Biochemist: The target is a bacterial DinB-like domain-containing protein: MALADVSTDLAFWRPSPERHNIAEIALHHAYFVRSVRGRLSGAGAGAPLEPFVLEGDEWFPVSDESRLTWHRIRDVVDTEQRRLAAVVVDAGADRAEAFDLVLGITCHAVYHAGQVQLIKRLRS

The starting minibinder is: SSFEELKEELREEADRALDGYDLEDFAEIIIEINEMILEGELTPEEIEEIAEILEEILRRRRR

Structural biologist: Every structure and every change in binding here is computed, and none has been confirmed by measurement.

Biochemist: Do F26M and N34Y together give stronger binding than the starting design, our first baseline?

Structural biologist: No, predicted binding weakens. The binder's Phe26 rests on the target's Phe99, and its Asn34 hydrogen-bonds to the target's Thr106. Methionine gives up an aromatic ring and tyrosine adds bulk, but the variant has no reliable placement, so I can't say which matters.

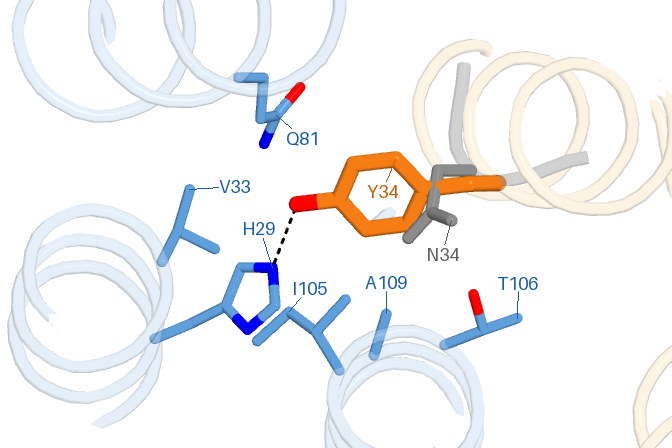
N34Y near the target's His29, Gln81 and Thr106, with the old side chain gray, the new one orange and target residues blue. Here and below, any dashes link polar atoms that lie close in one sampled model; the text counts only contacts that most of the models share.

Biochemist: Should I expect F26Q with N34Q to boost binding?

Structural biologist: No, expect a decline. Glutamine puts a polar group where the binder's ring meets the target's Phe99, and lengthens the amide that reaches Thr106. Either could disturb the fit, though the modelled complex is too uncertain to show how.

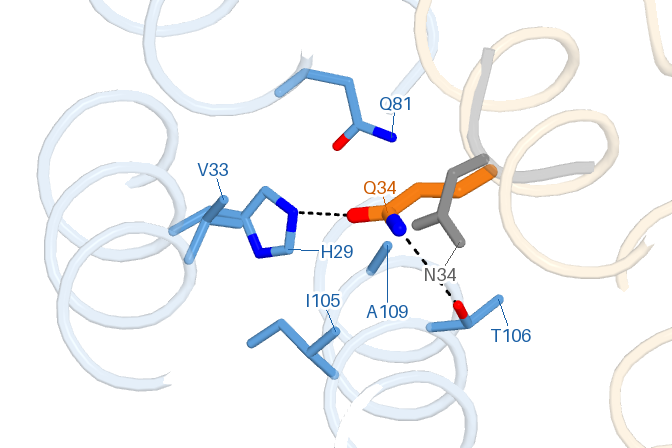
N34Q near the target's His29, Gln81 and Thr106.

Biochemist: Tell me whether A17W with L38M affects binding.

Structural biologist: It seems to: predicted binding weakens. The binder's small Ala17 touches the target's Phe99, where tryptophan may not have room. Leu38 lies against the target's Met1, Val77 and Gln81, with a backbone hydrogen bond to Leu3. Where the replacements sit is unresolved.

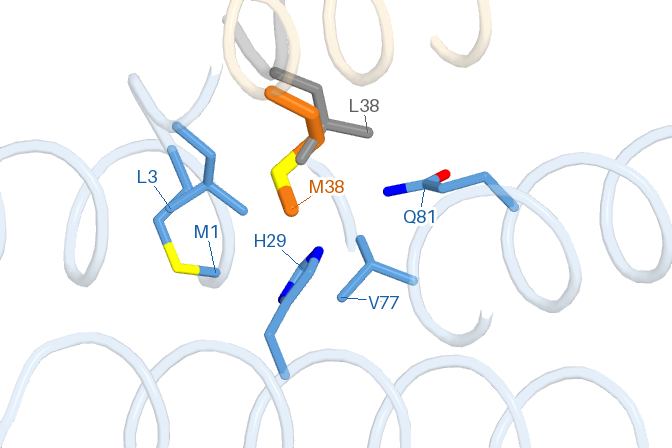
L38M among the target's Met1, Leu3, Val77 and Gln81.

Biochemist: Does the variant with I37W and I47V lose affinity?

Structural biologist: Yes, a loss is predicted. Both binder isoleucines contact the target's Val110, and Ile37 also makes a backbone hydrogen bond with Ala2. Enlarging one and shrinking the other may spoil their shared packing, but no dependable arrangement emerges to check that.

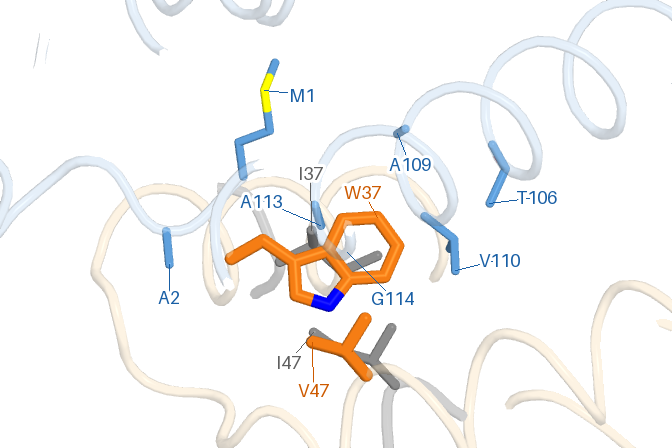
I37W and I47V around the target's Ala2, Val110 and Ala113.

Biochemist: Do N34S and R61H strengthen binding over the baseline?

Structural biologist: No, the computed binding is weaker, and the docking is uncertain. The binder's Arg61 forms a salt bridge with the target's Asp100, hydrogen-bonds to the Ala96 backbone and leans on Phe99. Histidine, shorter and mostly neutral, is unlikely to do all that. Serine also shortens the reach toward the target's Thr106.

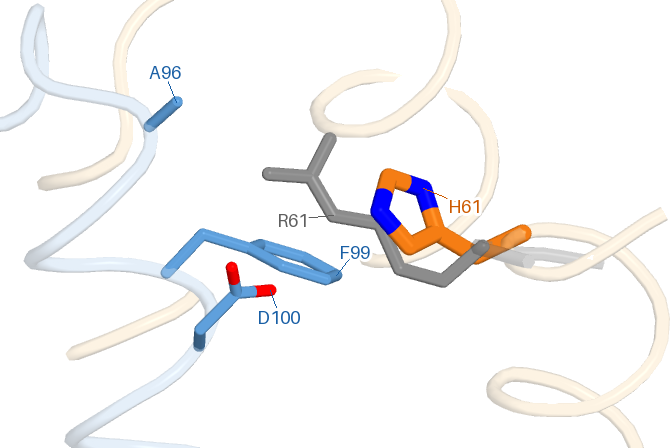
R61H near the target's Ala96, Phe99 and Asp100, with the variant laid onto the earlier pose.

Biochemist: Is a boost likely from A27I with I30F?

Structural biologist: Yes, the prediction improves, and this becomes the baseline. In the binder's second helix, Ala27 reaches only the target's Val88, whereas isoleucine adds Ala98 and Val102. Phe30 keeps isoleucine's contacts with Val102 and Thr106 and adds Leu103. The binder's Ile57 loses touch with Phe99, but covering more of this greasy surface plausibly outweighs that. Neither mutation can be credited alone.

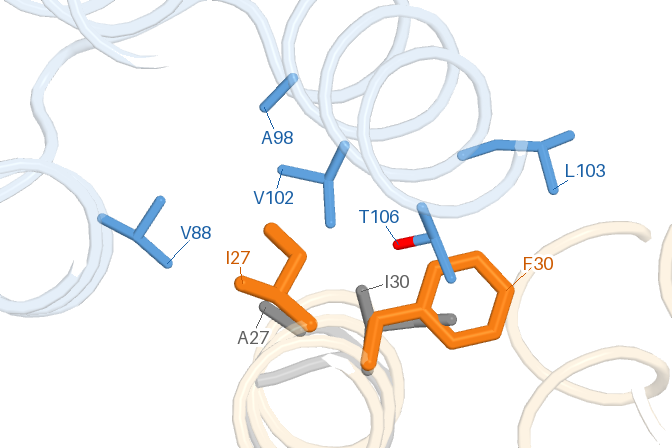
A27I and I30F against the target's Val88, Ala98, Val102, Leu103 and Thr106.

Biochemist: Does I31E with L38P make a difference?

Structural biologist: It seems to: modelled binding weakens, so the baseline stands. Glutamate brings a charge to where the binder's Ile31 meets the target's Leu84 and Ala85. Proline replaces Leu38, which touches the target's Met1 and Val77 and bonds to the Leu3 backbone. Lacking an amide hydrogen, proline could disrupt the helix, though there is no trustworthy structure to inspect.

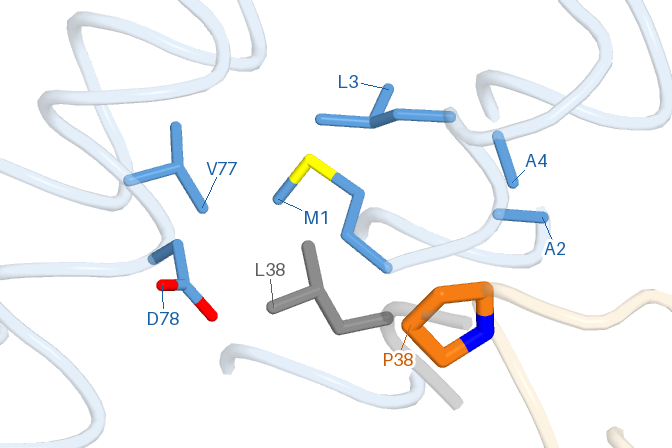
L38P near the target's Met1, Leu3 and Val77.

Biochemist: Do N34W and L38V cost any affinity?

Structural biologist: No, they bring a large predicted gain, and both join the baseline. The binder shifts on the target. Trp34 gives up asparagine's hydrogen bond to Thr106 and spreads across the target's His29, Val77, Ala109 and Ala113. Val38 leaves Met1 and Val77 for the side chains of Leu3, Ala113 and Val116, and its backbone hydrogen-bonds to Lys120.

The binder's Leu23 also picks up Val88 and Ala98, and its Glu24 reaches Val89, while Phe30 leaves Val102 and Leu103. I infer that the broad ring and compact valine together allow a better seating of the helix.

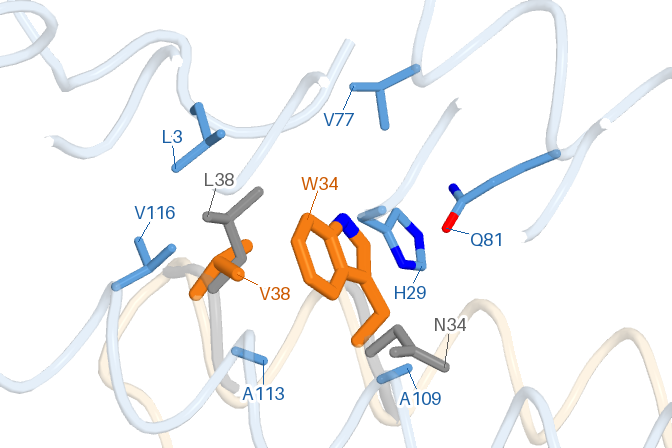
N34W and L38V among the target's Leu3, His29, Val77, Ala113 and Val116, with the old binder laid onto the new pose.

Biochemist: Do V38L and I47R give stronger binding than that baseline?

Structural biologist: No, predicted binding weakens sharply. The binder's Ile47 only grazes the target's Val110 and Gln117, while arginine lies on Ala113 and hydrogen-bonds to Gln117. But Leu38 loses valine's hold on Leu3, Ala113, Val116 and Lys120, merely brushing Met1 and Gln81. The new hydrogen bond apparently doesn't compensate.

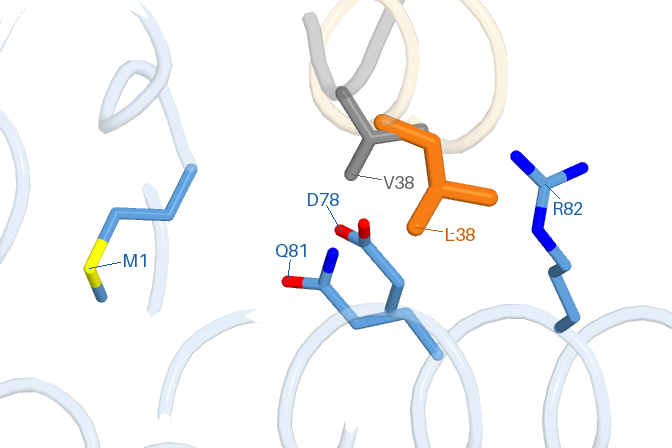
V38L near the target's Met1 and Gln81, with the old binder laid onto the new pose.

Biochemist: Should I expect a boost from W34Q with I37L?

Structural biologist: No, expect a steep decline. The binder moves, and Gln34 touches the target's Gln81 and Thr106 instead of tryptophan's broad patch. Leu37 keeps Val110, trades Ala113 for Ala109 and makes backbone hydrogen bonds with Met1 and Ala2. Farther away, the binder's Leu23 leaves Val88 and Ala98, suggesting that the whole helix is seated less well.

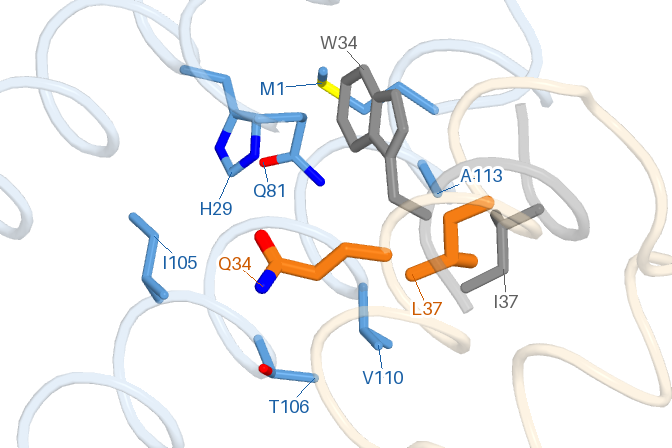
W34Q and I37L near the target's Met1, Gln81, Thr106 and Val110.

Biochemist: Tell me whether W34Q affects binding when paired with V38L.

Structural biologist: The pair seems to: computed binding is far weaker. The binder's Gln34 hydrogen-bonds to the target's Thr106 and Leu38 rests on Val77 and Gln81, much as in the starting design. The binder shifts and its Leu23 and Glu24 lose the contacts gained in round eight, which fits tryptophan and valine supporting that seating.

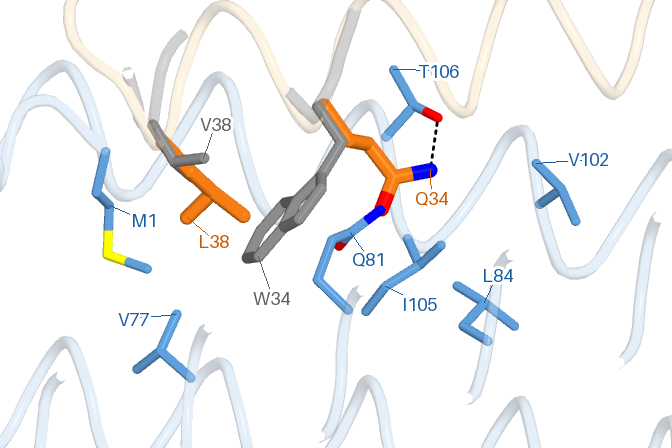
W34Q and V38L near the target's Val77, Gln81 and Thr106, with the old binder laid onto the new pose.

Biochemist: Does the variant with A17G and P44D lose affinity?

Structural biologist: Yes, heavily, by prediction. The binder's Pro44 only skims the target's Gln117 and Arg121, whereas aspartate forms a salt bridge with Arg121. Gly17 loses alanine's contact with Phe99, although the binder's Tyr21 now touches that ring. These contacts hardly explain so large a drop; glycine's flexibility or the loss of proline's rigidity may contribute.

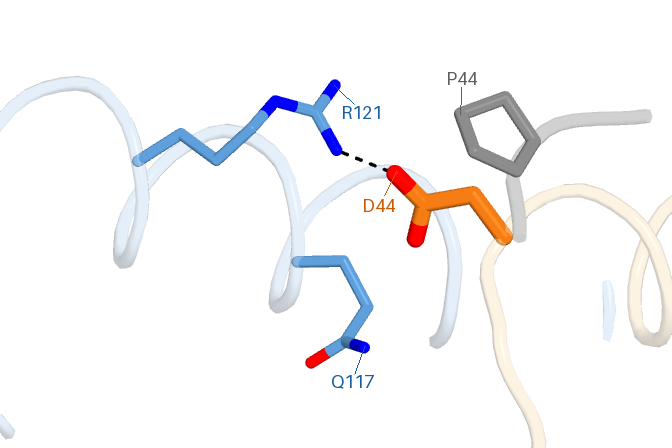
P44D beside the target's Gln117 and Arg121.

Biochemist: Do L23R and I57V bring stronger binding?

Structural biologist: No, modelled binding is much weaker. The binder's Leu23 nestles among the target's Val88, Ala98 and Phe99, but arginine retains only Phe99. The shorter Val57 keeps Leu103 and loses Phe99, and the binder shifts. A charge probably suits this nonpolar patch poorly, and both mutations thin the packing around it.

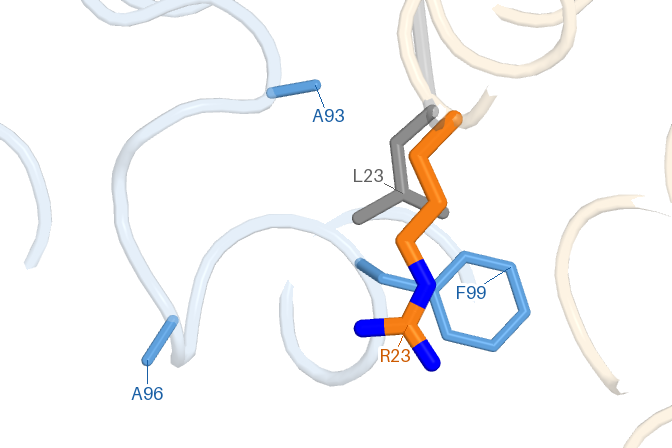
L23R near the target's Ala93, Ala96 and Phe99, with the old binder laid onto the new pose.

Biochemist: Would you expect E24L with V38L to boost binding?

Structural biologist: No, I'd expect a large decline. At binder position 24, leucine contacts the target's Ala93 instead of glutamate's partner, Val89. Leu38 lies on Gln81 and bonds to the Met1 backbone, away from valine's site, and the binder's Trp34 loses Ala113. Leucine again seems a poor fit for that site, though it is never changed alone.

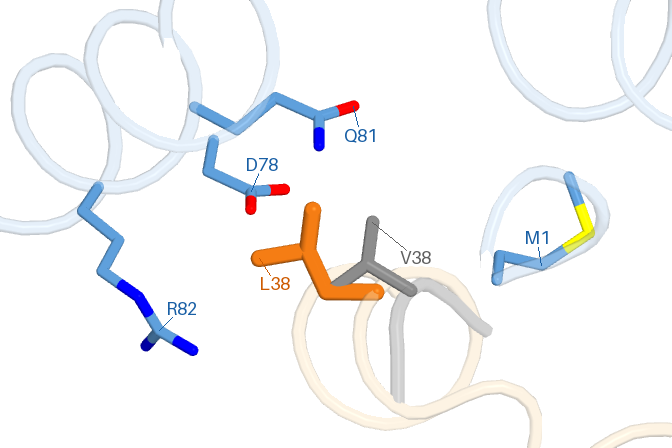
V38L near the target's Met1 and Gln81, with the old binder laid onto the new pose.

Biochemist: Does combining L23R and W34Q affect binding?

Structural biologist: It seems to: predicted binding falls a long way. The binder shifts, and Arg23 finds no lasting partner in place of leucine's nonpolar patch. Gln34 hydrogen-bonds to the target's His29 and Gln81 and touches Thr106, but loses tryptophan's Val77, Ala109 and Ala113. Those polar bonds appear unable to make up for the lost packing.

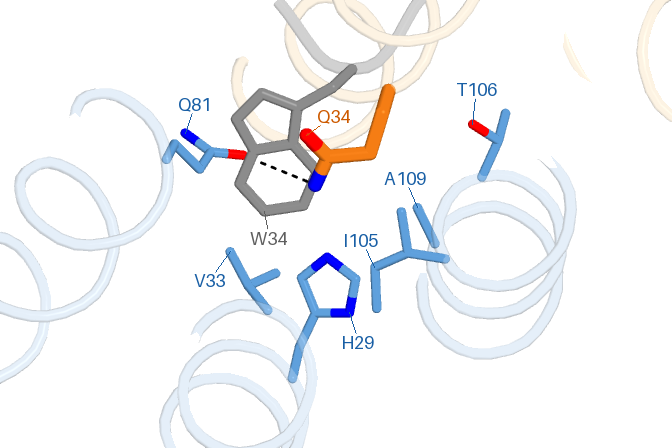
W34Q near the target's His29, Gln81 and Thr106, with the old binder laid onto the new pose.

Biochemist: Is affinity lost with I31M and L54I?

Structural biologist: Yes, the predicted loss is large. The binder's Ile31 contacts the target's Gln81, and Leu54, in the third helix, lies on Thr106 and Cys107. Both swaps stay hydrophobic but alter branching, so shape may matter. The variant can't be placed reliably, leaving the cause open.

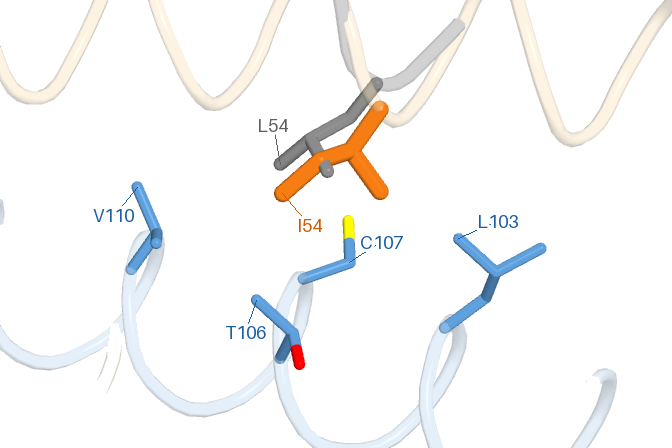
L54I near the target's Leu103, Thr106, Cys107 and Val110.

Biochemist: Do L23V and E24L bind more strongly than the baseline?

Structural biologist: No, the computed binding is far weaker. The binder's Val23 loses the target's Val88 and Ala98 and only glances off Ala93 and Phe99. Leu24 again trades Val89 for Ala93, and as the binder shifts, its Ile27 leaves Leu84 and Ala85. Position 23 may need leucine's reach as well as its nonpolar character.

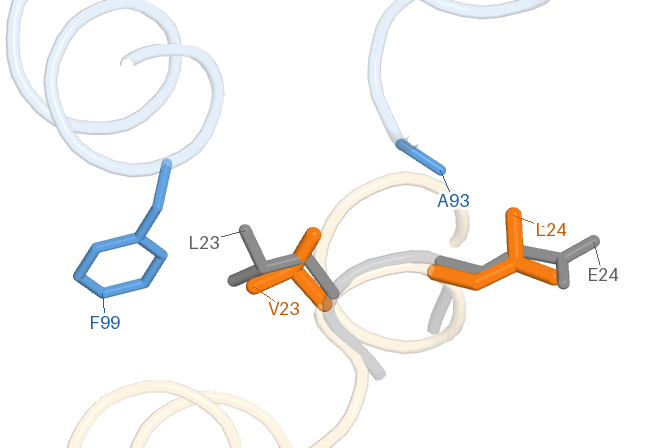
L23V and E24L near the target's Ala93 and Phe99, with the old binder laid onto the new pose.

Biochemist: Should I expect E28K with P44D to give a boost?

Structural biologist: No, expect a marked decline. The binder's Glu28 scarcely meets the target's Ala85, and lysine makes no persistent contact. Asp44 hydrogen-bonds to Gln117, which proline only skims. Yet the binder shifts, pulling its Leu23 off Val88 and Ala98 and its Glu24 off Val89. The local contacts don't explain why.

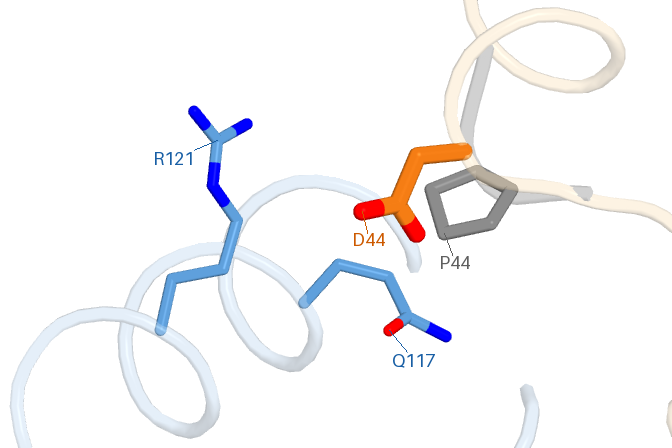
P44D beside the target's Gln117 and Arg121, with the old binder laid onto the new pose.

Biochemist: Tell me whether F30H with G40Q affects binding.

Structural biologist: It seems to: predicted binding weakens greatly. The binder's Phe30 covers the target's His29, Ile105, Thr106 and Ala109. Histidine keeps Ile105 and hydrogen-bonds to Thr106, but loses His29 and Ala109. In the binder's loop, Gln40 lacks even glycine's faint contacts, and Leu42 loses its backbone bond to the target's Gln117. A smaller, polar ring and a less flexible loop could both contribute.

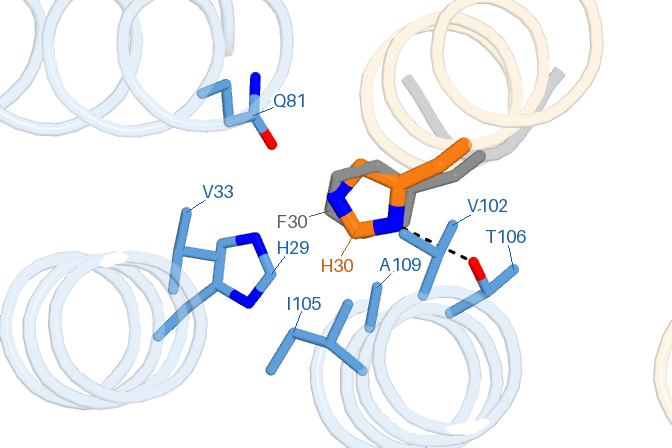
F30H among the target's His29, Ile105, Thr106 and Ala109.

Biochemist: Which design comes out best overall?

Structural biologist: The one from round eight, carrying A27I, I30F, N34W and L38V. Its modelled interface is confident, and it is predicted to bind far better than the start: SSFEELKEELREEADRALDGYDLEDFIEIFIEIWEMIVEGELTPEEIEEIAEILEEILRRRRR

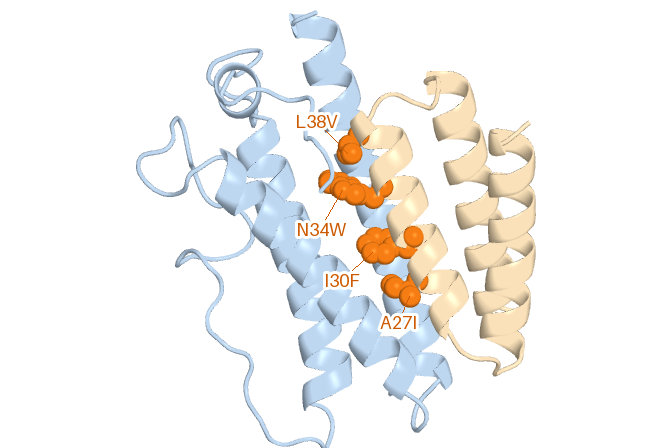
The final complex, with the target pale blue, the binder pale orange and side chains that differ from the start as orange spheres.

Biochemist: So what does this target want from a binder?

Structural biologist: The predictions favor a well-fitted nonpolar stripe along the binder's second helix. That means leucine at 23 for the target's Val88, Ala98 and Phe99, and isoleucine at 27 for Leu84, Ala85, Val88 and Val102. It means large aromatics at 30 and 34, around the target's His29 and Ala109, then isoleucine at 37 on Val110 and compact valine at 38 against Leu3, Ala113 and Val116.

Around that stripe, the binder's Ala17, Leu18, Phe26 and Ile57 gather on the target's Phe99, while its Leu54 and Leu58 cover the stretch from Leu103 to Cys107. Polar contacts sit at the edges: the binder's Arg61 pairs with Asp100, and its backbone at 38 and 42 bonds to Lys120, Gln117 and Arg121.

The predictions argue against polar replacements at binder positions 23, 30 and 34, a shorter side chain at 23, leucine in place of Val38, and trading packing for an extra hydrogen bond or salt bridge. Since every mutation comes with a partner, these preferences at single positions remain inferences.